Engineer: The target is a RelE/ParE family toxin from a type II toxin-antitoxin system of Bacillales, and the binder is a 116-residue nanobody against a mostly helical patch on it.

The target sequence is: MNRSIIWLPTVRAKLIQFRSERFTPEETFDFISQVVLEVEDYLMNPIIGKTYMEEFGEYKGITRIVVKKFRIYFEQVDGVFTIVALLFPGEK

The starting nanobody is: QLQLVESGGGLVQAGGSMRLSCAASGTIRRYAMGWHRQAPGKQRELVAKIGGLRTNYDDSVKGRFTISRDNTKNTVYLQMNSLKVEDTAVYYCAAYNVITGVWAYWGQGTQVTVSS

Folding the sequences together gives this model.
């Protein structure tokens, strides 16, 4: 059975807000696109490697991975991965 | 404004093989890429998708079709083996904007006809 990935609208809205002093708008688009592609490559792997269940704070009990210093929080039901939150590099 | 142009379609006997190519007018590195198909009287369906490295296939083609990409040549391929009459369709190359979550760019399509 193929796996599928759903990005919640609030997460997509947050992604498009990412900015870096070192990036032009095009470089930002490329960078964010790579974050998404890497997250999807990772989660579509039938043997998902290292994940971490958040132990503290707002996302306690939710599984996360880290891609390019973004913390990506997700839930999984029957092969469907839902990205429910993300935090930017250095965000609290 | 990414332009996509498919090639490689045509007539092939059942059991045969065919390779489709999709040439892009610019970098495809930032997109997931896919092949969709539309048979007469049917809705267009996703056949194969490739992210950075990982691939996904519709169950009807799994094990028979292989999608690949060459980001240095801005080209996407669909290798189709063990073709069946039900694979007859117009095949479209498409680029998926991973940030907005939509198939943003489409090729014109190439006809694949599988005869028994």

Numbering runs sequentially along each chain, without an antibody scheme. How do they meet?

Analyst: Every structure and outcome here comes from prediction, not experiment. The binder's CDR1 lies by target Phe29, Asp30 and Gln34, and CDR2 by target Asp41 and Met44. CDR3 reaches target Arg12 and a largely nonpolar surface including Ile16, Ile32, Val36 and Leu37. Each round makes one substitution in the template, meaning the best binder so far.

Engineer: Does Y31N, in CDR1, weaken or strengthen the association?

Analyst: It is predicted to weaken it. Binder Tyr31 grazes target Phe29 and Leu37, while asparagine grazes only Leu37. New contacts appear elsewhere, including a salt bridge from binder Arg29 to target Asp30, but binder Ile99 leaves target Ser33. The ring may help seat the loops.

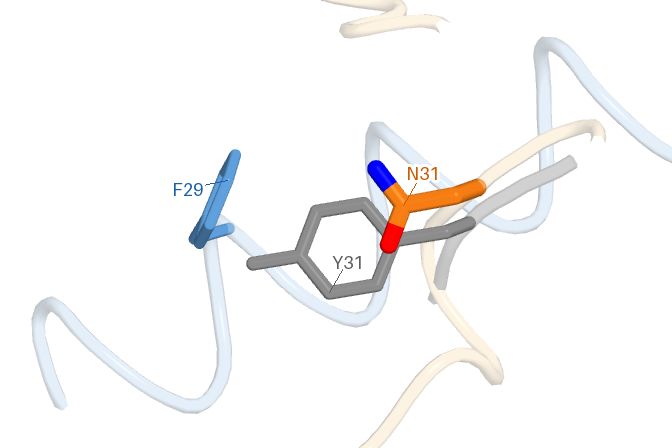
Y31N is shown near target Phe29, with the old side chain gray, the new one orange and target residues blue. Here and below, any dashes link polar atoms that lie close in one sampled model; some don't hold up in repeat predictions, and the text doesn't count them.

Engineer: Can you tell me whether L53R, in CDR2, improves or worsens binding?

Analyst: It improves predicted binding, so Arg53 joins the template. Both residues hydrogen-bond through the backbone to target Asp41, and leucine's packing against it is lost. The contacts don't explain the gain, though a positive charge may suit this acidic neighborhood.

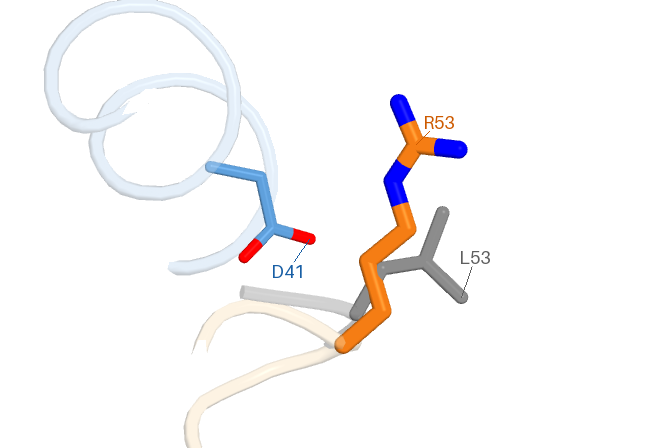
L53R is shown with target Asp41.

Engineer: Would R30K, in CDR1, be expected to bind less well than the template?

Analyst: Yes, weaker binding is predicted. Binder Arg30 rests on target Phe29 and forms salt bridges with target Glu26 and Asp30. Lysine keeps the packing but loses the bridges, perhaps because it lacks arginine's reach and broad charged tip.

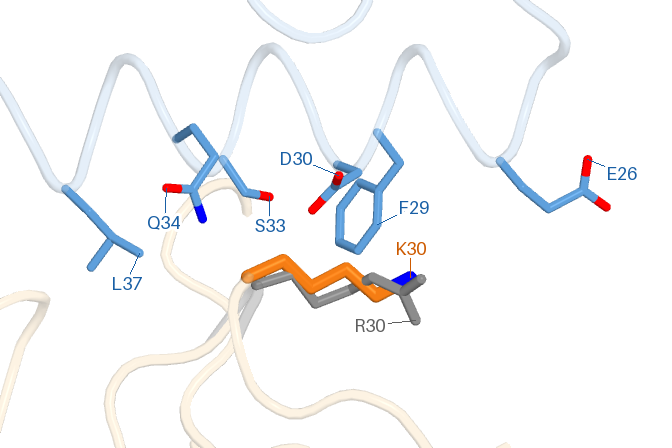
R30K is shown with target Glu26, Phe29, Asp30 and their neighbors.

Engineer: Should A32I, also in CDR1, be avoided?

Analyst: Yes, predicted binding drops sharply. Binder Ala32 only brushes target Leu37, and isoleucine presses against it. However, binder Arg54 loses a hydrogen bond to the backbone of target Met44, which suggests that the extra bulk displaces CDR2.

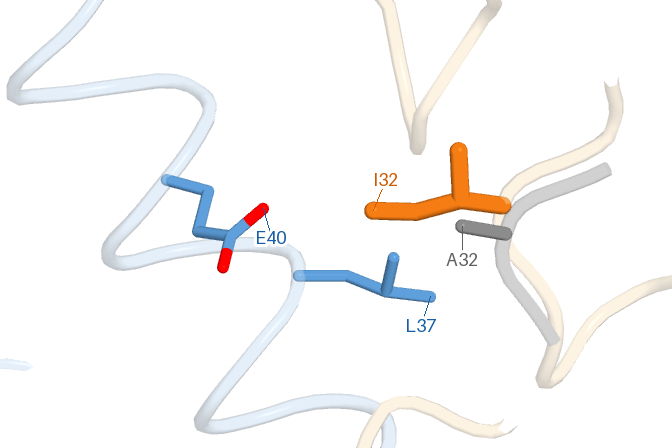
A32I is shown with target Leu37 and Glu40.

Engineer: Relative to the template, would I99T, in CDR3, be expected to raise or lower binding?

Analyst: Lower it, most likely. Binder Ile99 nestles against target Ile16, Phe29 and Ile32. Threonine keeps the backbone hydrogen bond to target Arg12 but no longer reaches Ile16. A smaller, more polar side chain probably covers this greasy patch less well.

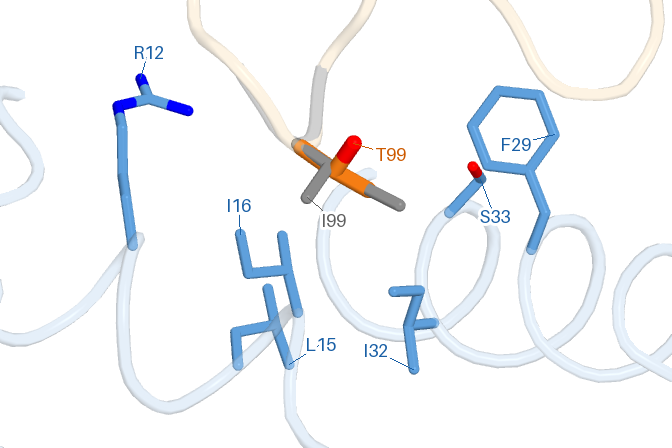
I99T is shown with target Arg12, Ile16, Phe29, Ile32 and their neighbors.

Engineer: Does V98Y, next door in CDR3, weaken or strengthen the association?

Analyst: It greatly weakens the modelled association. Binder Val98 sits against target Ser33, Val36 and Leu37, with a backbone hydrogen bond to target Arg12. Tyrosine adds packing and a hydrogen bond with target Glu40, but gives up Ser33 and Arg12. Accommodating the ring seems to pull the loop out of place.

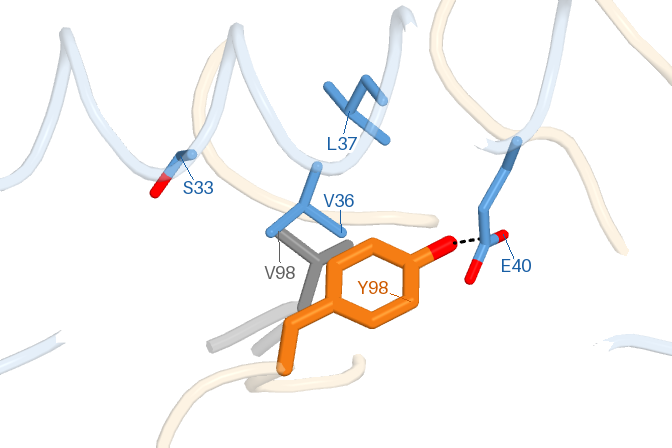
V98Y is shown with target Ser33, Val36, Leu37 and Glu40.

Engineer: Back in CDR1, does A32L improve or worsen binding?

Analyst: It worsens computed binding. Like alanine, leucine only skims target Leu37, and it adds a light touch on target Glu40. Binder Arg54 again loses its hydrogen bond to target Met44, so bulk here appears to disturb CDR2 for little return.

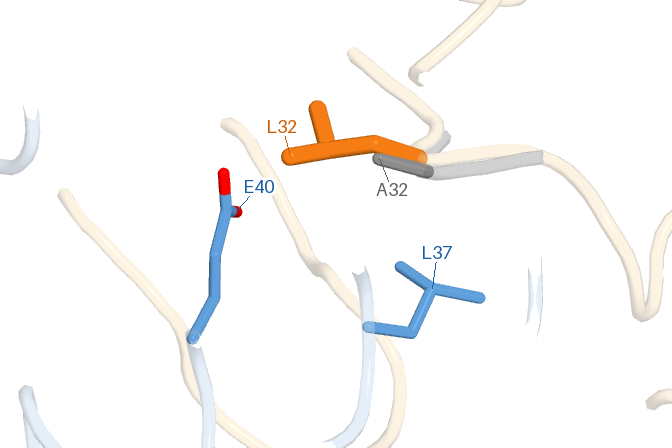
A32L is shown with target Leu37 and Glu40.

Engineer: Is weaker binding expected from R53K, in CDR2?

Analyst: No, comparable binding is predicted, and the template keeps Arg53. Lysine makes the same backbone hydrogen bond to target Asp41. That fits the idea that a long, positive side chain suits this spot, whatever the shape of its tip.

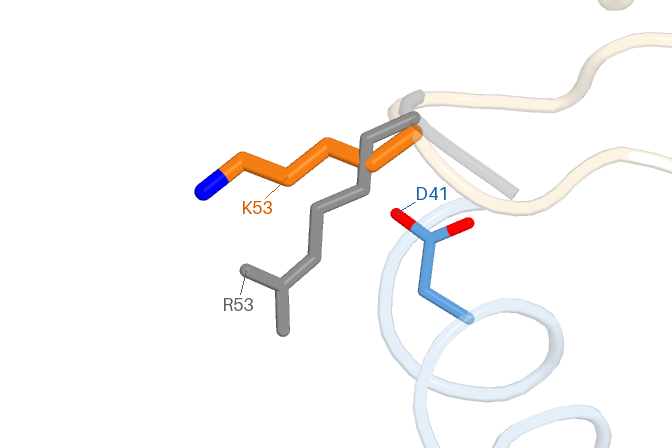
R53K is shown with target Asp41.

Engineer: Should V98E, in CDR3, be avoided?

Analyst: Yes, modelled binding falls steeply. Glutamate preserves valine's contacts with target Arg12, Val36 and Leu37, but loses target Ser33 and brings a negative charge near target Glu40. Repulsion and the cost of burying a charge are both plausible causes.

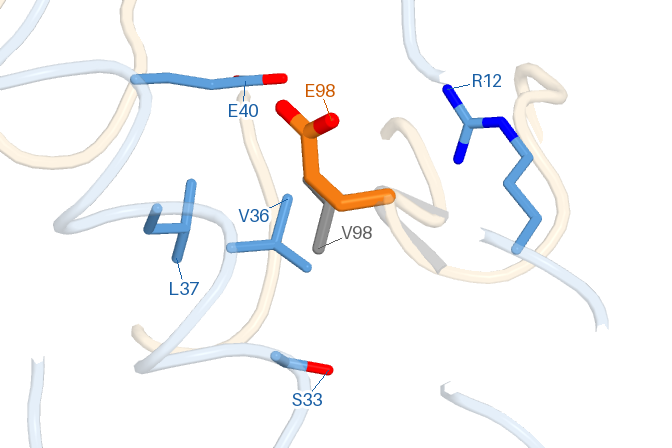
V98E is shown with target Arg12, Ser33, Val36, Leu37 and Glu40.

Engineer: Would V98I be expected to raise or lower binding relative to the template?

Analyst: Lower it, most likely, and by a lot. Isoleucine meets target Ser33, Val36 and Leu37 and bonds to target Arg12 just as valine does, so the contacts offer no explanation. The space may simply be too tight for another carbon.

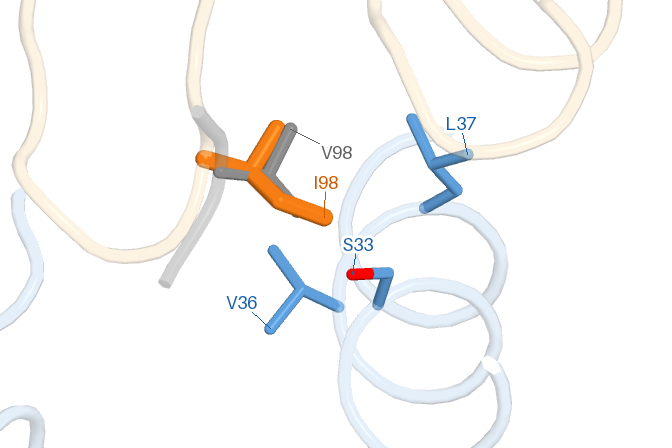
V98I is shown with target Ser33, Val36 and Leu37.

Engineer: Does R53G, in CDR2, weaken or strengthen the association?

Analyst: It is predicted to weaken it severely. Glycine retains the backbone hydrogen bond to target Asp41, but neighboring binder Arg54 loses its own. Glycine removes the positive charge and frees the backbone, which could loosen this stretch of the loop.

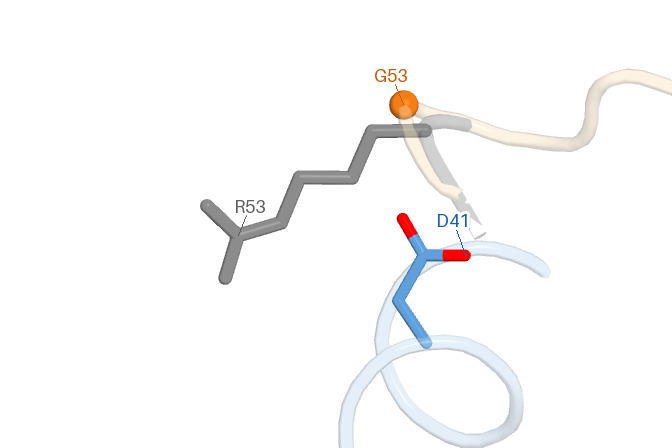
R53G is shown with target Asp41.

Engineer: Can you tell me whether R30S, in CDR1, improves or worsens binding?

Analyst: It improves computed binding, and Ser30 enters the template alongside Arg53. The salt bridges to target Glu26 and Asp30 go, but serine stays against target Phe29, hydrogen-bonds to Asp30 and adds a backbone hydrogen bond to target Ser33. A small polar residue may let the loop settle closer, whereas lysine loses the bridges with nothing in exchange.

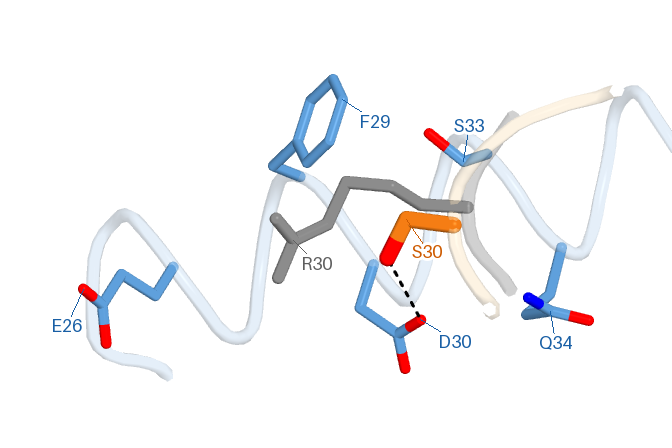
R30S is shown with target Glu26, Phe29, Asp30, Ser33 and Gln34.

Engineer: Would N97L, in CDR3, be predicted to bind less well than this template?

Analyst: Yes, weaker binding is expected. Both asparagine and leucine lean on target Phe29, but with leucine, binder Ser30 loses its contact with that ring and its backbone bond to target Ser33. Leucine may crowd the adjacent CDR1.

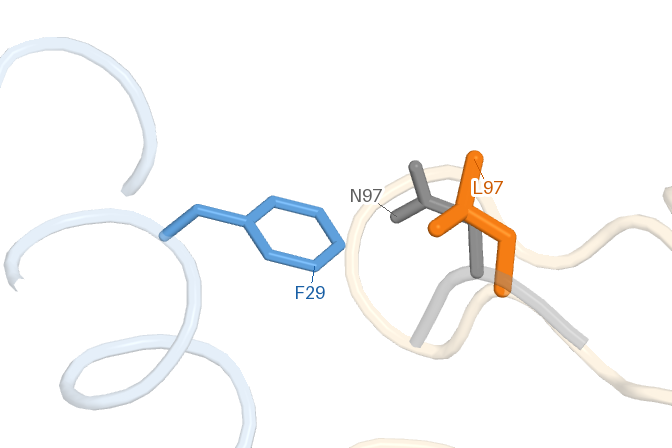
N97L is shown with target Phe29.

Engineer: Should T100H, also in CDR3, be avoided?

Analyst: Not necessarily; it is predicted to be neutral, and Thr100 stays. Threonine lightly touches target Arg12, while histidine lies against target Ile16. The new packing brings no clear benefit, suggesting that this position is peripheral.

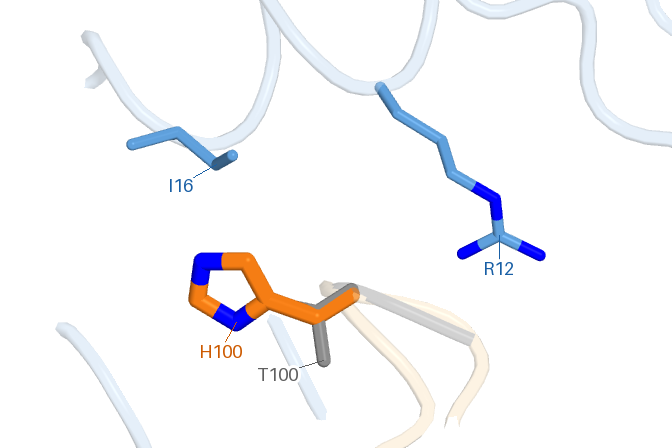
T100H is shown with target Arg12 and Ile16.

Engineer: Relative to the template, would I99W, in CDR3, be expected to raise or lower binding?

Analyst: Most likely lower it substantially. Tryptophan keeps isoleucine's contacts with target Arg12, Leu15, Ile16, Phe29 and Ile32, and trades packing on target Ser33 for a hydrogen bond. Although binder Gly52 gains a backbone bond to target Asp41, CDR1 loses backbone bonds to target Ser33 and Gln34, and binder Ser30 comes off Phe29. The large ring probably pushes that loop away.

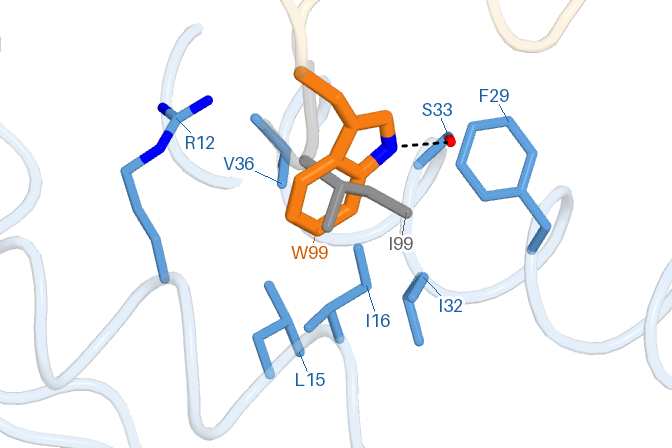
I99W is shown with target Leu15, Ile16, Phe29, Ile32, Ser33 and their neighbors.

Engineer: Does R54Y, in CDR2, weaken or strengthen the association?

Analyst: It strengthens the modelled association, so Tyr54 is carried forward. Like arginine, tyrosine lies against target Asp41 and Met44 and bonds to Asp41 through its backbone. Binder Gly52 gains a backbone bond to Asp41, while binder Arg29 loses a salt bridge to target Asp30 and binder Ser30 loses target Phe29 and Ser33. That mixed exchange doesn't settle the cause, but an aromatic ring may suit the methionine better.

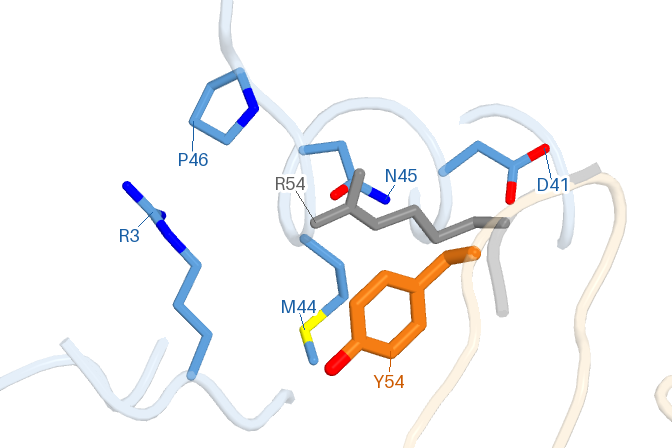
R54Y is shown with target Arg3, Asp41, Met44, Asn45 and Pro46.

Engineer: Does A32D, in CDR1, improve or worsen binding?

Analyst: It worsens predicted binding. Alanine's light contact with target Leu37 gives way to a negative charge near target Glu40. Binder Gly52 and Tyr54 lose their backbone bonds to target Asp41, and binder Val98 leaves Leu37. Repulsion may be unsettling both neighboring loops.

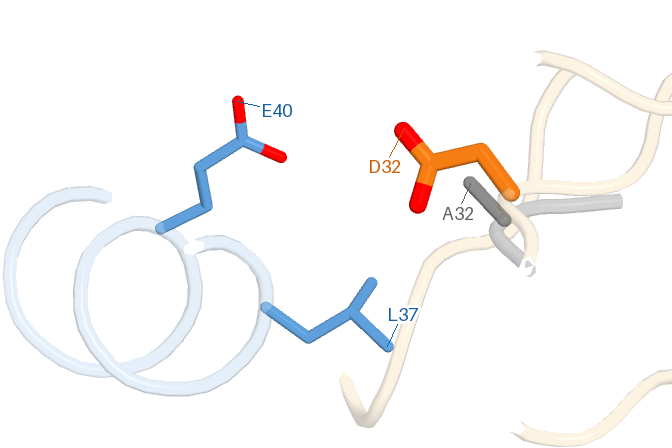
A32D is shown with target Leu37 and Glu40.

Engineer: Is R29S, in CDR1, expected to bind less well than the template?

Analyst: No, similar binding is predicted, so Arg29 remains. Its hydrogen bond to target Gln34 uses the backbone, which serine supplies too, and that probably explains the tolerance. Binder Asp59 gains a hydrogen bond to target Asn2 without evident benefit.

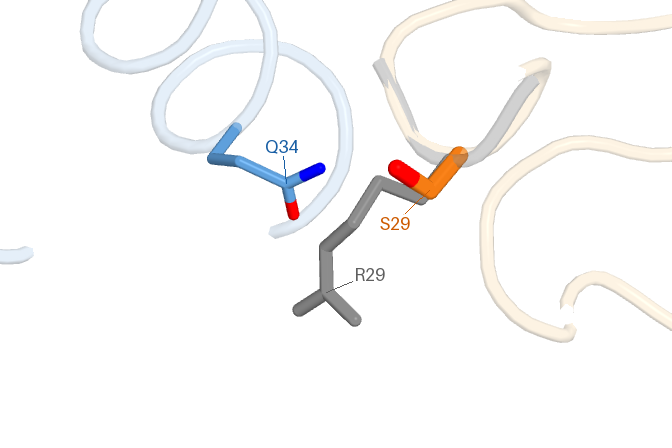
R29S is shown with target Gln34.

Engineer: Which design comes out best overall?

Analyst: The one combining L53R, R30S and R54Y. It is predicted to bind far better than the starting nanobody, and its interface is modelled with confidence.

Its sequence is: QLQLVESGGGLVQAGGSMRLSCAASGTIRSYAMGWHRQAPGKQRELVAKIGGRYTNYDDSVKGRFTISRDNTKNTVYLQMNSLKVEDTAVYYCAAYNVITGVWAYWGQGTQVTVSS

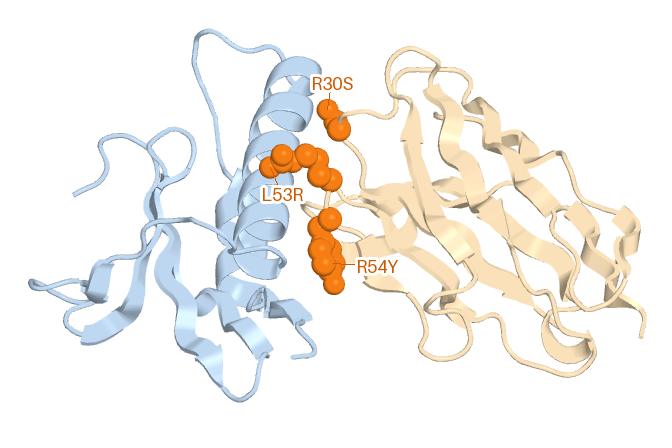
The final complex is shown with the target pale blue, the binder pale orange and the side chains from R30S, L53R and R54Y as orange spheres.

Engineer: So what does this target want from a binder?

Analyst: The predictions favor a closely fitted nonpolar CDR3, with Val98 on target Ser33, Val36 and Leu37, Ile99 on target Leu15, Ile16, Phe29 and Ile32, and both backbones bonded to target Arg12. In CDR2, they favor backbone bonds from positions 52 to 54 to target Asp41, with arginine or lysine at 53 and tyrosine at 54 against target Met44. In CDR1, they prefer Ser30 bonded to target Asp30, Tyr31 on target Phe29, and a small alanine at 32. Binder positions 29 and 100 each tolerate the one alternative tried.

On the binder, the predictions disfavor extra bulk at 32, 98 and 99, and acidic residues at 32 or 98, near target Glu40. They also count against glycine at 53, threonine at 99, lysine at 30, asparagine at 31 and leucine at 97. A new contact is best judged together with what the neighboring loops lose to make room for it.